# Reading a nanobody interface, side chain by side chain

A phenylalanine sits partway along a helix of our target, a polymerase nucleotidyl transferase domain-containing protein from the PVC group of bacteria. It has a tyrosine next door and charged residues nearby, so a binder meets both oily and polar surface here. Our binder is a nanobody of 118 residues.

Target sequence: MACEQAAAVYGESAMRLEELKKHTKRLCEEQHVRRLDLFGSRARHDARKGSDYDFVAEFEQLAPEEFGRYYFDLLHGLEDMLHAPVDLLTYEGIRKPALRENIERQRVKIYERQD

Starting nanobody: QVQLQESGGGLVQAGGSLRLSCAASGTISSLYFVGWYRQAPGKERELVAGIASDGSTDYADSVKSRFTISRDNAKNTVYLQMNSLKPEDTAVYYCAAVDISSPHGAYWGQGTQVTVSS

A model of the two together, with the target as the first chain:
């Protein structure tokens, strides 16, 4: 009972995170993402039902018009995959040091391109 | 915060033209990209055209040479001129913008229907 219960908890959590990483890999490659991190209540494991997913991304060096295309395609791809609202930030766009520090403290790496 | 309002959609015969407008309201201090997306029933949403803050543009291959995106910064408005319309262009057209200085990152309009009849 305890062994089965523990395996279900860890297995399910690890599988959900690993499932998220697996499903986002192709999307990130297609959208020229260098790094994608989860933060917020989903990363802290204190999300309520219906909570948004909060991501922060770094894209490859892109021409400005390419950035817009890949930004929105990533956003919609994540929303479609998760069936939930997504807030997508970029590291370049974060201006407030307190927000950046908070994100860096809690972030969980989802994808990072291997160079 | 920024709100986006599309206008200019409607019913038009094939070969005709329409001009869509995306007017931004609220505070727009640094929009880096504004784009038009479209979604037809049963199809995935696709980028139609985009314009960056430096004036550079991007177009889907299916609309290149027929559609032109432009921006009037004084009016906080982006336009999509659609010429030589085809029934395949029928979709809901959405304006979207990125302001990477905002924690939200993105803004969307409500959409405007474009219907091209044969």
């Amino acid at each position: 009972m305890a062994c089965e219960q523990a395996a279900a908890v860890y297995g399910e959590s690890a599988m959900r995170l690993e499932e998220l990483k697996k499903h986002t890999k192709r999307l990130c490659e297609e959208q020229h993402v260098r790094r994608l991190d989860l933060f917020g209540s989903r990363a802290r494991h204190d999300a309520r039902k219906g909570s948004d997913y909060d991501f922060v991304a770094e894209f490859e060096q892109l021409a400005p018009e390419e950035f817009g295309r890949y930004y929105f395609d990533l956003l919609h791809g994540l929303e479609d995959m998760l069936h939930a609202p997504v807030d997508l930030l970029t590291y370049e766009g974060i201006r407030k040091p307190a927000l950046r520090e908070n994100i860096e403290r809690q972030r969980v790496k989802i994808y990072e391109r291997q160079d | 915060q920024v709100q986006l309002q599309e206008s200019g959609g409607g019913l038009v015969q094939a070969g005709g033209s329409l001009r869509l407008s995306c007017a931004a309201s609220g505070t727009i201090s640094s929009l880096y990209f504004v784009g038009w997306y479209r979604q037809a029933p049963g199809k995935e949403r696709e980028l139609v055209a985009g314009i960056a803050s430096d004036g550079s543009t991007d177009y889907a291959d299916s609309v290149k040479s027929r559609f032109t995106i432009s921006r009037d910064n004084a009016k906080n408005t982006v336009y999509l001129q659609m010429n030589s319309l085809k029934p395949e262009d029928t979709a809901v057209y959405y304006c979207a913008a990125v302001d990477i200085s905002s924690p939200h990152g993105a803004y969307w309009g409500q959409g405007t229907q474009v219907t091209v009849s044969s």

Numbering runs sequentially along each chain and follows no antibody scheme. The phenylalanine is the target's F72, and the tyrosine is Y71. Every structure and outcome here comes from computer prediction, and none from the bench.

Mutations are always in the nanobody, and each mutant is built on the running best and compared with it. We begin with the starting design, which has no reliable modelled position on the target.

## CDR3 and the neighbouring loops

Mutant 1 is A52→S/H104→L, in CDR2 and CDR3. Neither old residue has contacts we can trust. This mutant is a poorer predicted binder. It too lacks a dependable pose, so the structure offers no explanation.

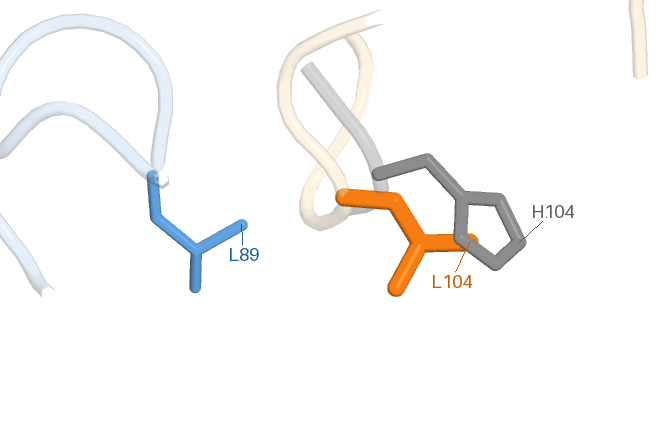
H104→L near target L89, with the old side chain in gray, the new one in orange and target residues in blue. Here and below, any dashes link polar atoms that lie close in one sampled model; a bond that most other predictions lack is treated as absent in the text.

Mutant 2, Y32→W/G105→A, enlarges a residue in CDR1 and another in CDR3, again with no known contacts. Computed binding stays about level. The nanobody remains unplaced, and we keep the starting design.

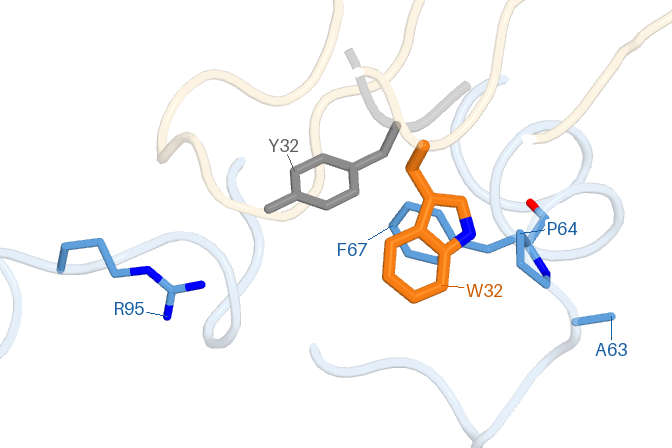
Y32→W with target P64, F67 and R95.

Mutant 3, I100→R/S101→Y, changes adjacent CDR3 residues that have no established partners. Computed binding goes up, and this becomes the running best. A pose now emerges, with R100 brushing target G93 and Y101 lying against target R95. The longer side chains may give the loop the reach to settle on this stretch, though we cannot divide the credit between them.

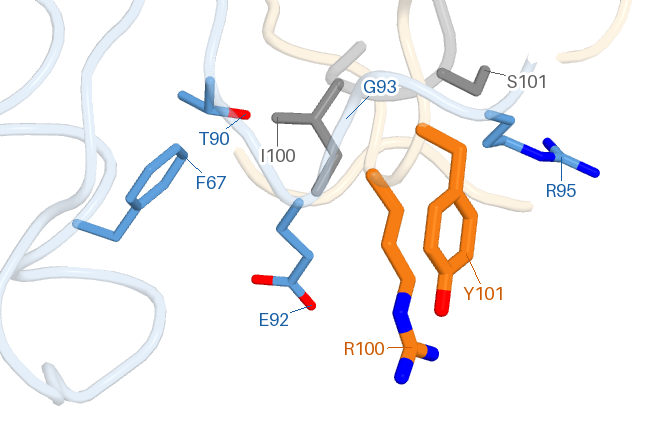
I100→R/S101→Y with target F67, T90, E92, G93 and R95.

Mutant 4 is Y101→W/A106→M. Y101 rests against target R95, while A106, also in CDR3, sits against target Y71 and F72 and hydrogen-bonds to Y71 through its backbone. The result is a poorer predicted binder, with no trustworthy pose. Methionine may be too long for the space beside those rings, but the tryptophan could also be responsible.

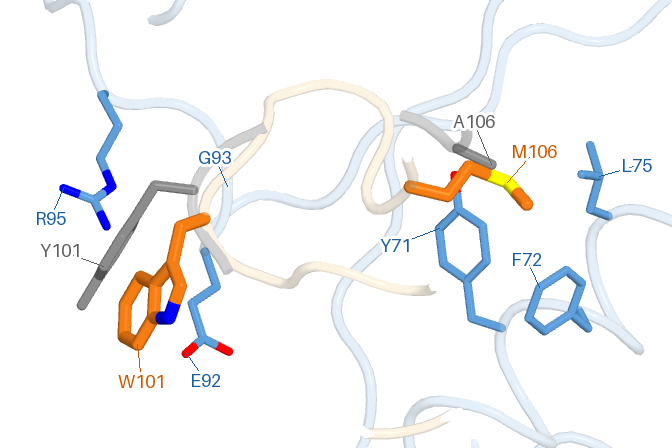
Y101→W/A106→M with target Y71, F72, L75, E92 and R95.

In mutant 5, A52→S/Y101→S, serines replace an alanine that contacts target P64 and E65 and the tyrosine beside target R95. Computed binding goes down sharply, and the pose becomes uncertain. A hydroxyl may suit the spot against proline poorly, and serine offers much less surface than tyrosine. A52→S also appears in mutant 1, but never alone.

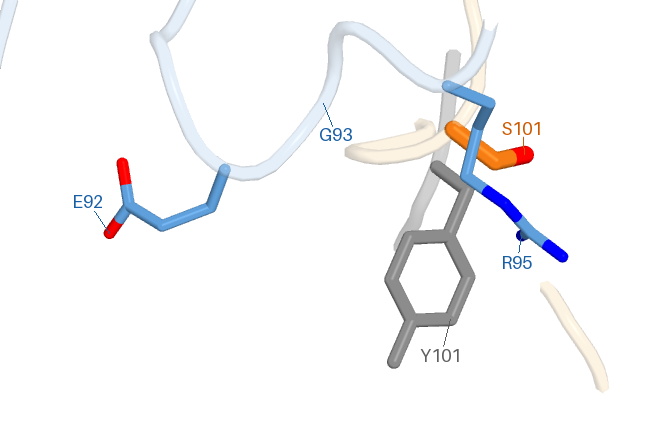
Y101→S with target E92, G93 and R95.

## The helix face around E65 and F72

Mutant 6 is L31→D/D58→I. L31, in CDR1, has no consistent partner. D58, in CDR2, lies against target E65 and forms a salt bridge with target R69. This is a far better predicted binder, and both mutations are carried forward.

D31 makes no consistent contact either, while I58 lies against E65 and R69. In CDR3, R100 gains contact with target F67 and a backbone hydrogen bond to target T90, and Y101 now meets target E92. The nanobody's Y32 loses contact with F67. Plausibly, isoleucine covers the carbon stems of E65 and R69 without placing one acid beside another, which outweighs the lost salt bridge. An indirect effect of D31 remains possible.

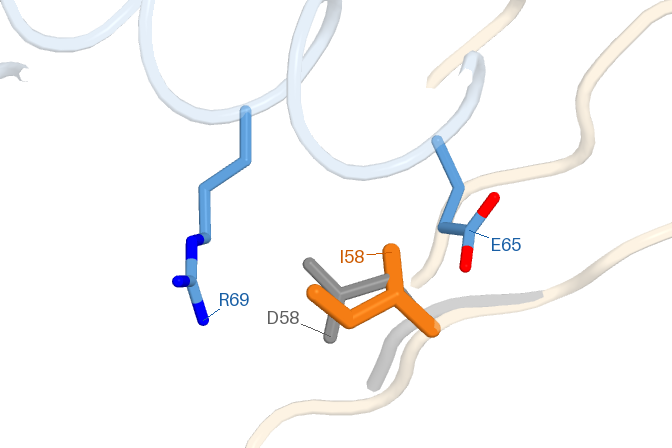
D58→I with target E65 and R69.

Mutant 7, Y101→G/A106→S, removes the ring that meets target E92 and adds a hydroxyl beside target Y71 and F72. Computed binding is essentially unchanged, so the running best stays. S106 preserves the alanine's contacts, G101 has no regular partner, and R100 loses its hydrogen bond to T90. Position 106 seems to accept another small residue, and the ring at 101 appears dispensable in this combination.

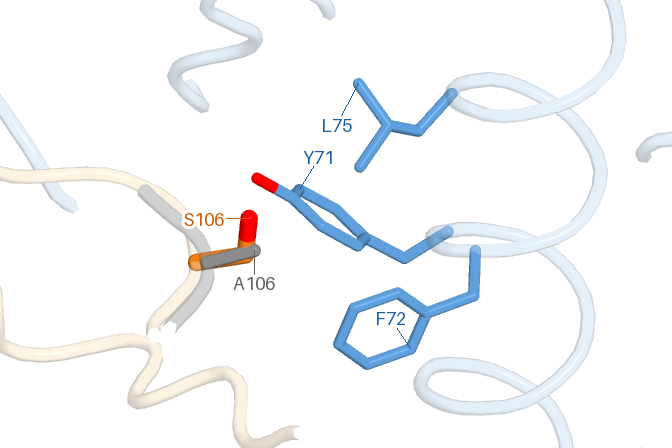
A106→S with target Y71, F72 and L75.

Mutant 8 is F33→I/S102→H. F33, in CDR1, lies across target E65, G68 and F72, whereas S102, in CDR3, only grazes target G93. The mutant is a much poorer predicted binder and cannot be placed reliably. Glycine leaves an open patch on a helix, and a flat ring probably covers it better than branched isoleucine does. The larger residue at 102 may contribute too.

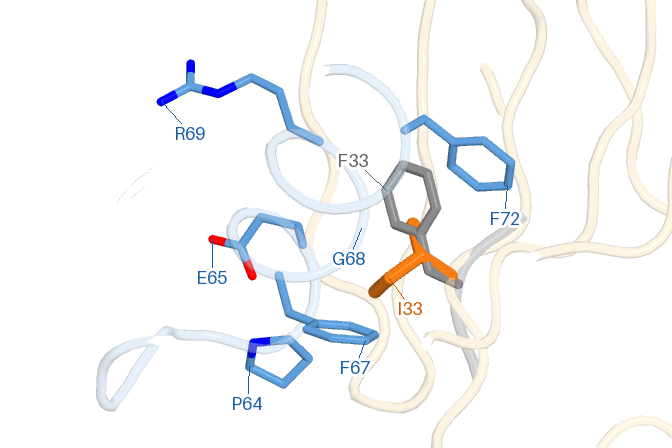
F33→I, overlaid on the earlier pose, with target E65, G68 and F72.

Mutant 9, F33→Y/S56→G, adds a hydroxyl to the same ring and removes a CDR2 serine that hydrogen-bonds to target E65. Computed binding goes up, giving a new running best. Y33 keeps the phenylalanine's partners, G56 only skims E65, and R100 gains a backbone-to-backbone hydrogen bond with target G93. Glycine may let CDR2 relax, or tyrosine may suit the partly polar surroundings. The contacts do not tell us which.

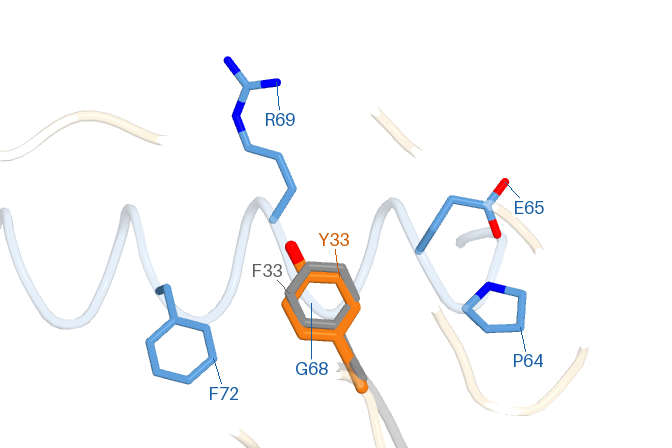
F33→Y with target E65, G68, R69 and F72.

## Beside Y71 and the adjoining strand

Mutant 10 is Y101→A/G105→K. Y101 contacts target E92, and G105 lightly touches target Y71, L88 and L89. Computed binding goes down.

A101 makes a backbone hydrogen bond to target R95, and K105 just reaches Y71 and L88. New contacts form between I58 and target E65, V98 and target F67, and R100 and target P64. However, R100 loses its hydrogen bond to T90 and both its packing and its salt bridge with E92. Since glycine at 101 is tolerated in mutant 7, the lysine is the likelier cause, perhaps by reshaping the loop.

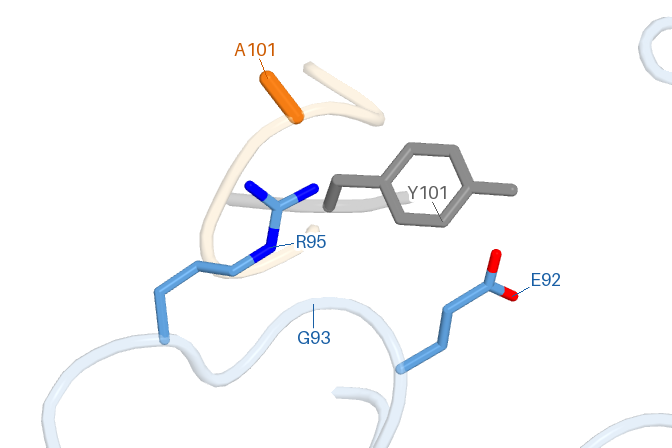
Y101→A with target E92, G93 and R95.

Mutant 11, G56→R/A106→K, puts long, positive side chains in place of the glycine near target E65 and the alanine against target Y71 and F72. It is a far poorer predicted binder, and the nanobody shifts on the target.

R56 forms a salt bridge with target D73 but presses against the like-charged R69. K106 bonds to target D87 and the backbone of V86 instead of meeting the aromatic pair. The nanobody's P103 gains target I94, while its framework residues Y37 and R45 lose target H76. The new salt bridges apparently cannot repay the loss of the original fit.

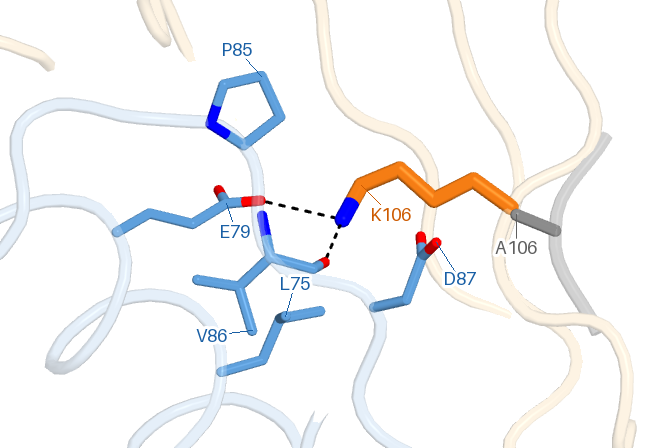
A106→K, with the old binder overlaid on the new pose, near target L75, V86 and D87.

Mutant 12 is S102→T/G105→K. Both old residues make only glancing contacts, S102 with target G93 and G105 with target Y71, L88 and L89. Computed binding goes down steeply. The pose moves, and neither new residue finds a lasting partner. Y37 loses target F72, and R100 loses its T90 hydrogen bond and its packing with E92. Both mutants carrying K105 disturb R100, which suggests that position 105 matters for loop shape.

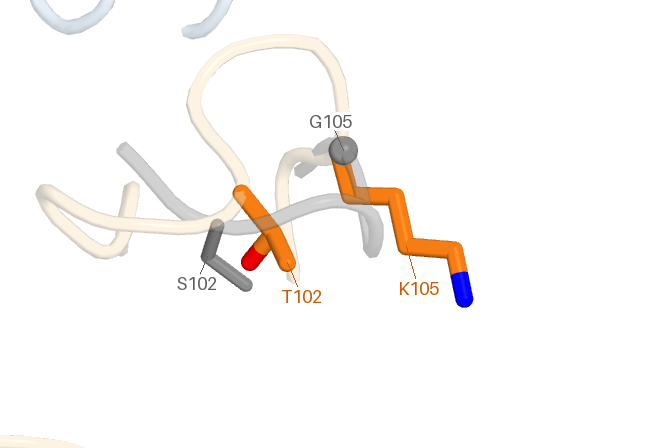
S102→T/G105→K, with the old binder overlaid on the new pose and no target residue near enough to draw.

Mutant 13, Y33→R/G105→N, replaces the ring over target E65, G68 and F72, along with that same CDR3 glycine. The outcome is a much poorer predicted binder with no dependable pose. Arginine might seem a match for E65, but it probably cannot reproduce the ring's fit over G68 and F72. Losing the glycine could be just as costly.

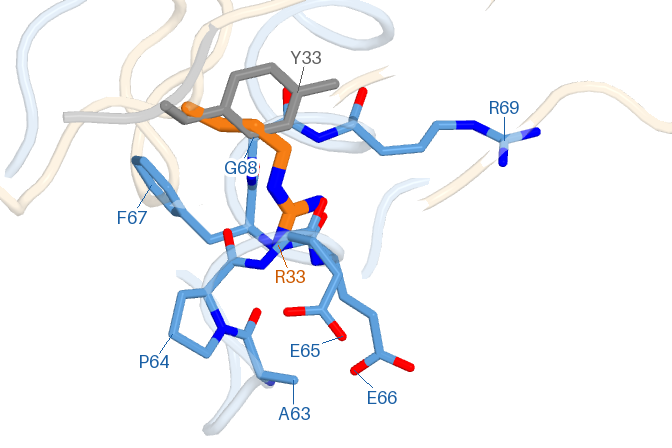
Y33→R, overlaid on the earlier pose, with target E65, G68 and R69.

## The base of CDR3 and the CDR2 rim

Mutant 14 is V98→I/S102→T. V98 sits against target Y71 and F72, and S102 grazes target G93. Computed binding holds about steady, and the running best is retained. I98 keeps both aromatic partners and adds target F67, T102 still grazes G93, and P103 gains target L99. There seems to be room for these small additions, with no clear benefit. That T102 is tolerated here points further toward K105 as the trouble in mutant 12.

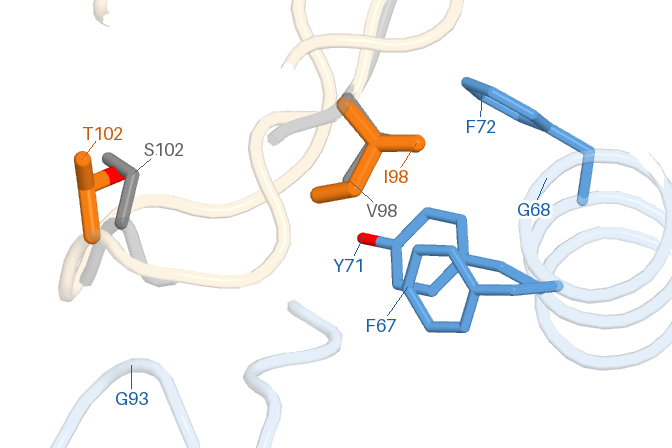
V98→I/S102→T with target F67, Y71, F72 and G93.

Mutant 15, D54→Y/A97→L, changes a CDR2 aspartate close to the like-charged target E65 and a CDR3 alanine at the fringe of target F72. Computed binding goes down a long way. Y54 lies against target P64, and L97 still hardly reaches F72. I58 gains E65 and V98 gains F67, but R100 loses its hydrogen bond to T90. Relieving a repulsion ought to help, so perhaps leucine distorts the base of CDR3 or tyrosine crowds the rim. The contacts leave this open.

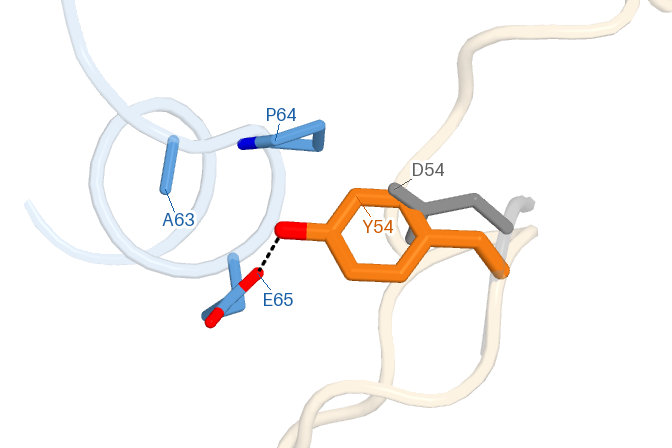
D54→Y with target A63, P64 and E65.

Mutant 16 is A52→V/G105→Y. A52 contacts target P64 and E65, and G105 skims target Y71, L88 and L89. This is a far poorer predicted binder. V52 keeps the alanine's partners, but Y105 has no stable contact and the pose shifts. R100 loses its backbone hydrogen bonds to T90 and G93, and A106 loses its own to Y71. With the losses concentrated in CDR3, the bulky residue at 105 is the more likely cause.

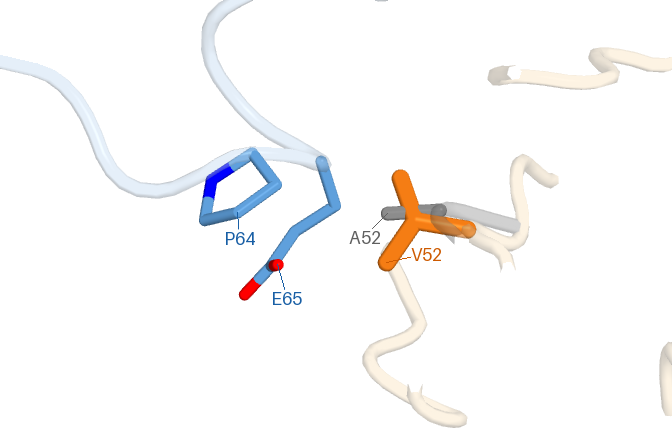
A52→V with target P64 and E65.

## What this target wants

The best design overall is mutant 9, which carries L31→D/F33→Y/S56→G/D58→I/I100→R/S101→Y. It is a far better predicted binder than the start, and its interface is modelled with confidence.

Final nanobody: QVQLQESGGGLVQAGGSLRLSCAASGTISSDYYVGWYRQAPGKERELVAGIASDGGTIYADSVKSRFTISRDNAKNTVYLQMNSLKPEDTAVYYCAAVDRYSPHGAYWGQGTQVTVSS

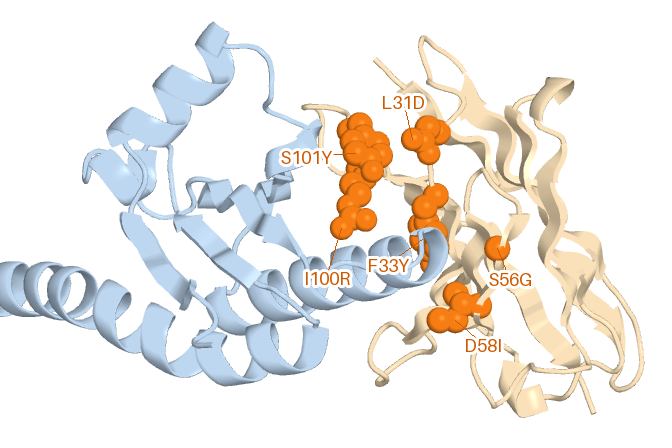
The final complex, with the target in pale blue, the nanobody in pale orange and the side chains that differ from the start as orange spheres.

The predictions favor surrounding target F72 with aromatic and compact nonpolar side chains. The nanobody's Y33, Y37, A96, V98, A106 and W108 all contact it, while Y37, R45 and W108 cover nearby target H76. Position 33 does best with a ring, 98 accepts valine or isoleucine, and 106 accepts alanine or serine.

Along target P64, E65 and R69, the favored combination is alanine at 52, glycine at 56 and isoleucine at 58. In CDR3, arginine at 100 anchors the loop through a salt bridge with target E92, contact with F67 and hydrogen bonds to E60, T90 and G93. Position 101 seems less demanding.

The predictions argue against long side chains at 106, non-aromatic replacements at 33 and giving up glycine at 105 for a larger residue, although each was tried only alongside another mutation. They also give no reason to trade a snug fit for extra salt bridges. Keep the small residues that appear to let CDR3 lie close, and preserve the loop's backbone hydrogen bonds to the target.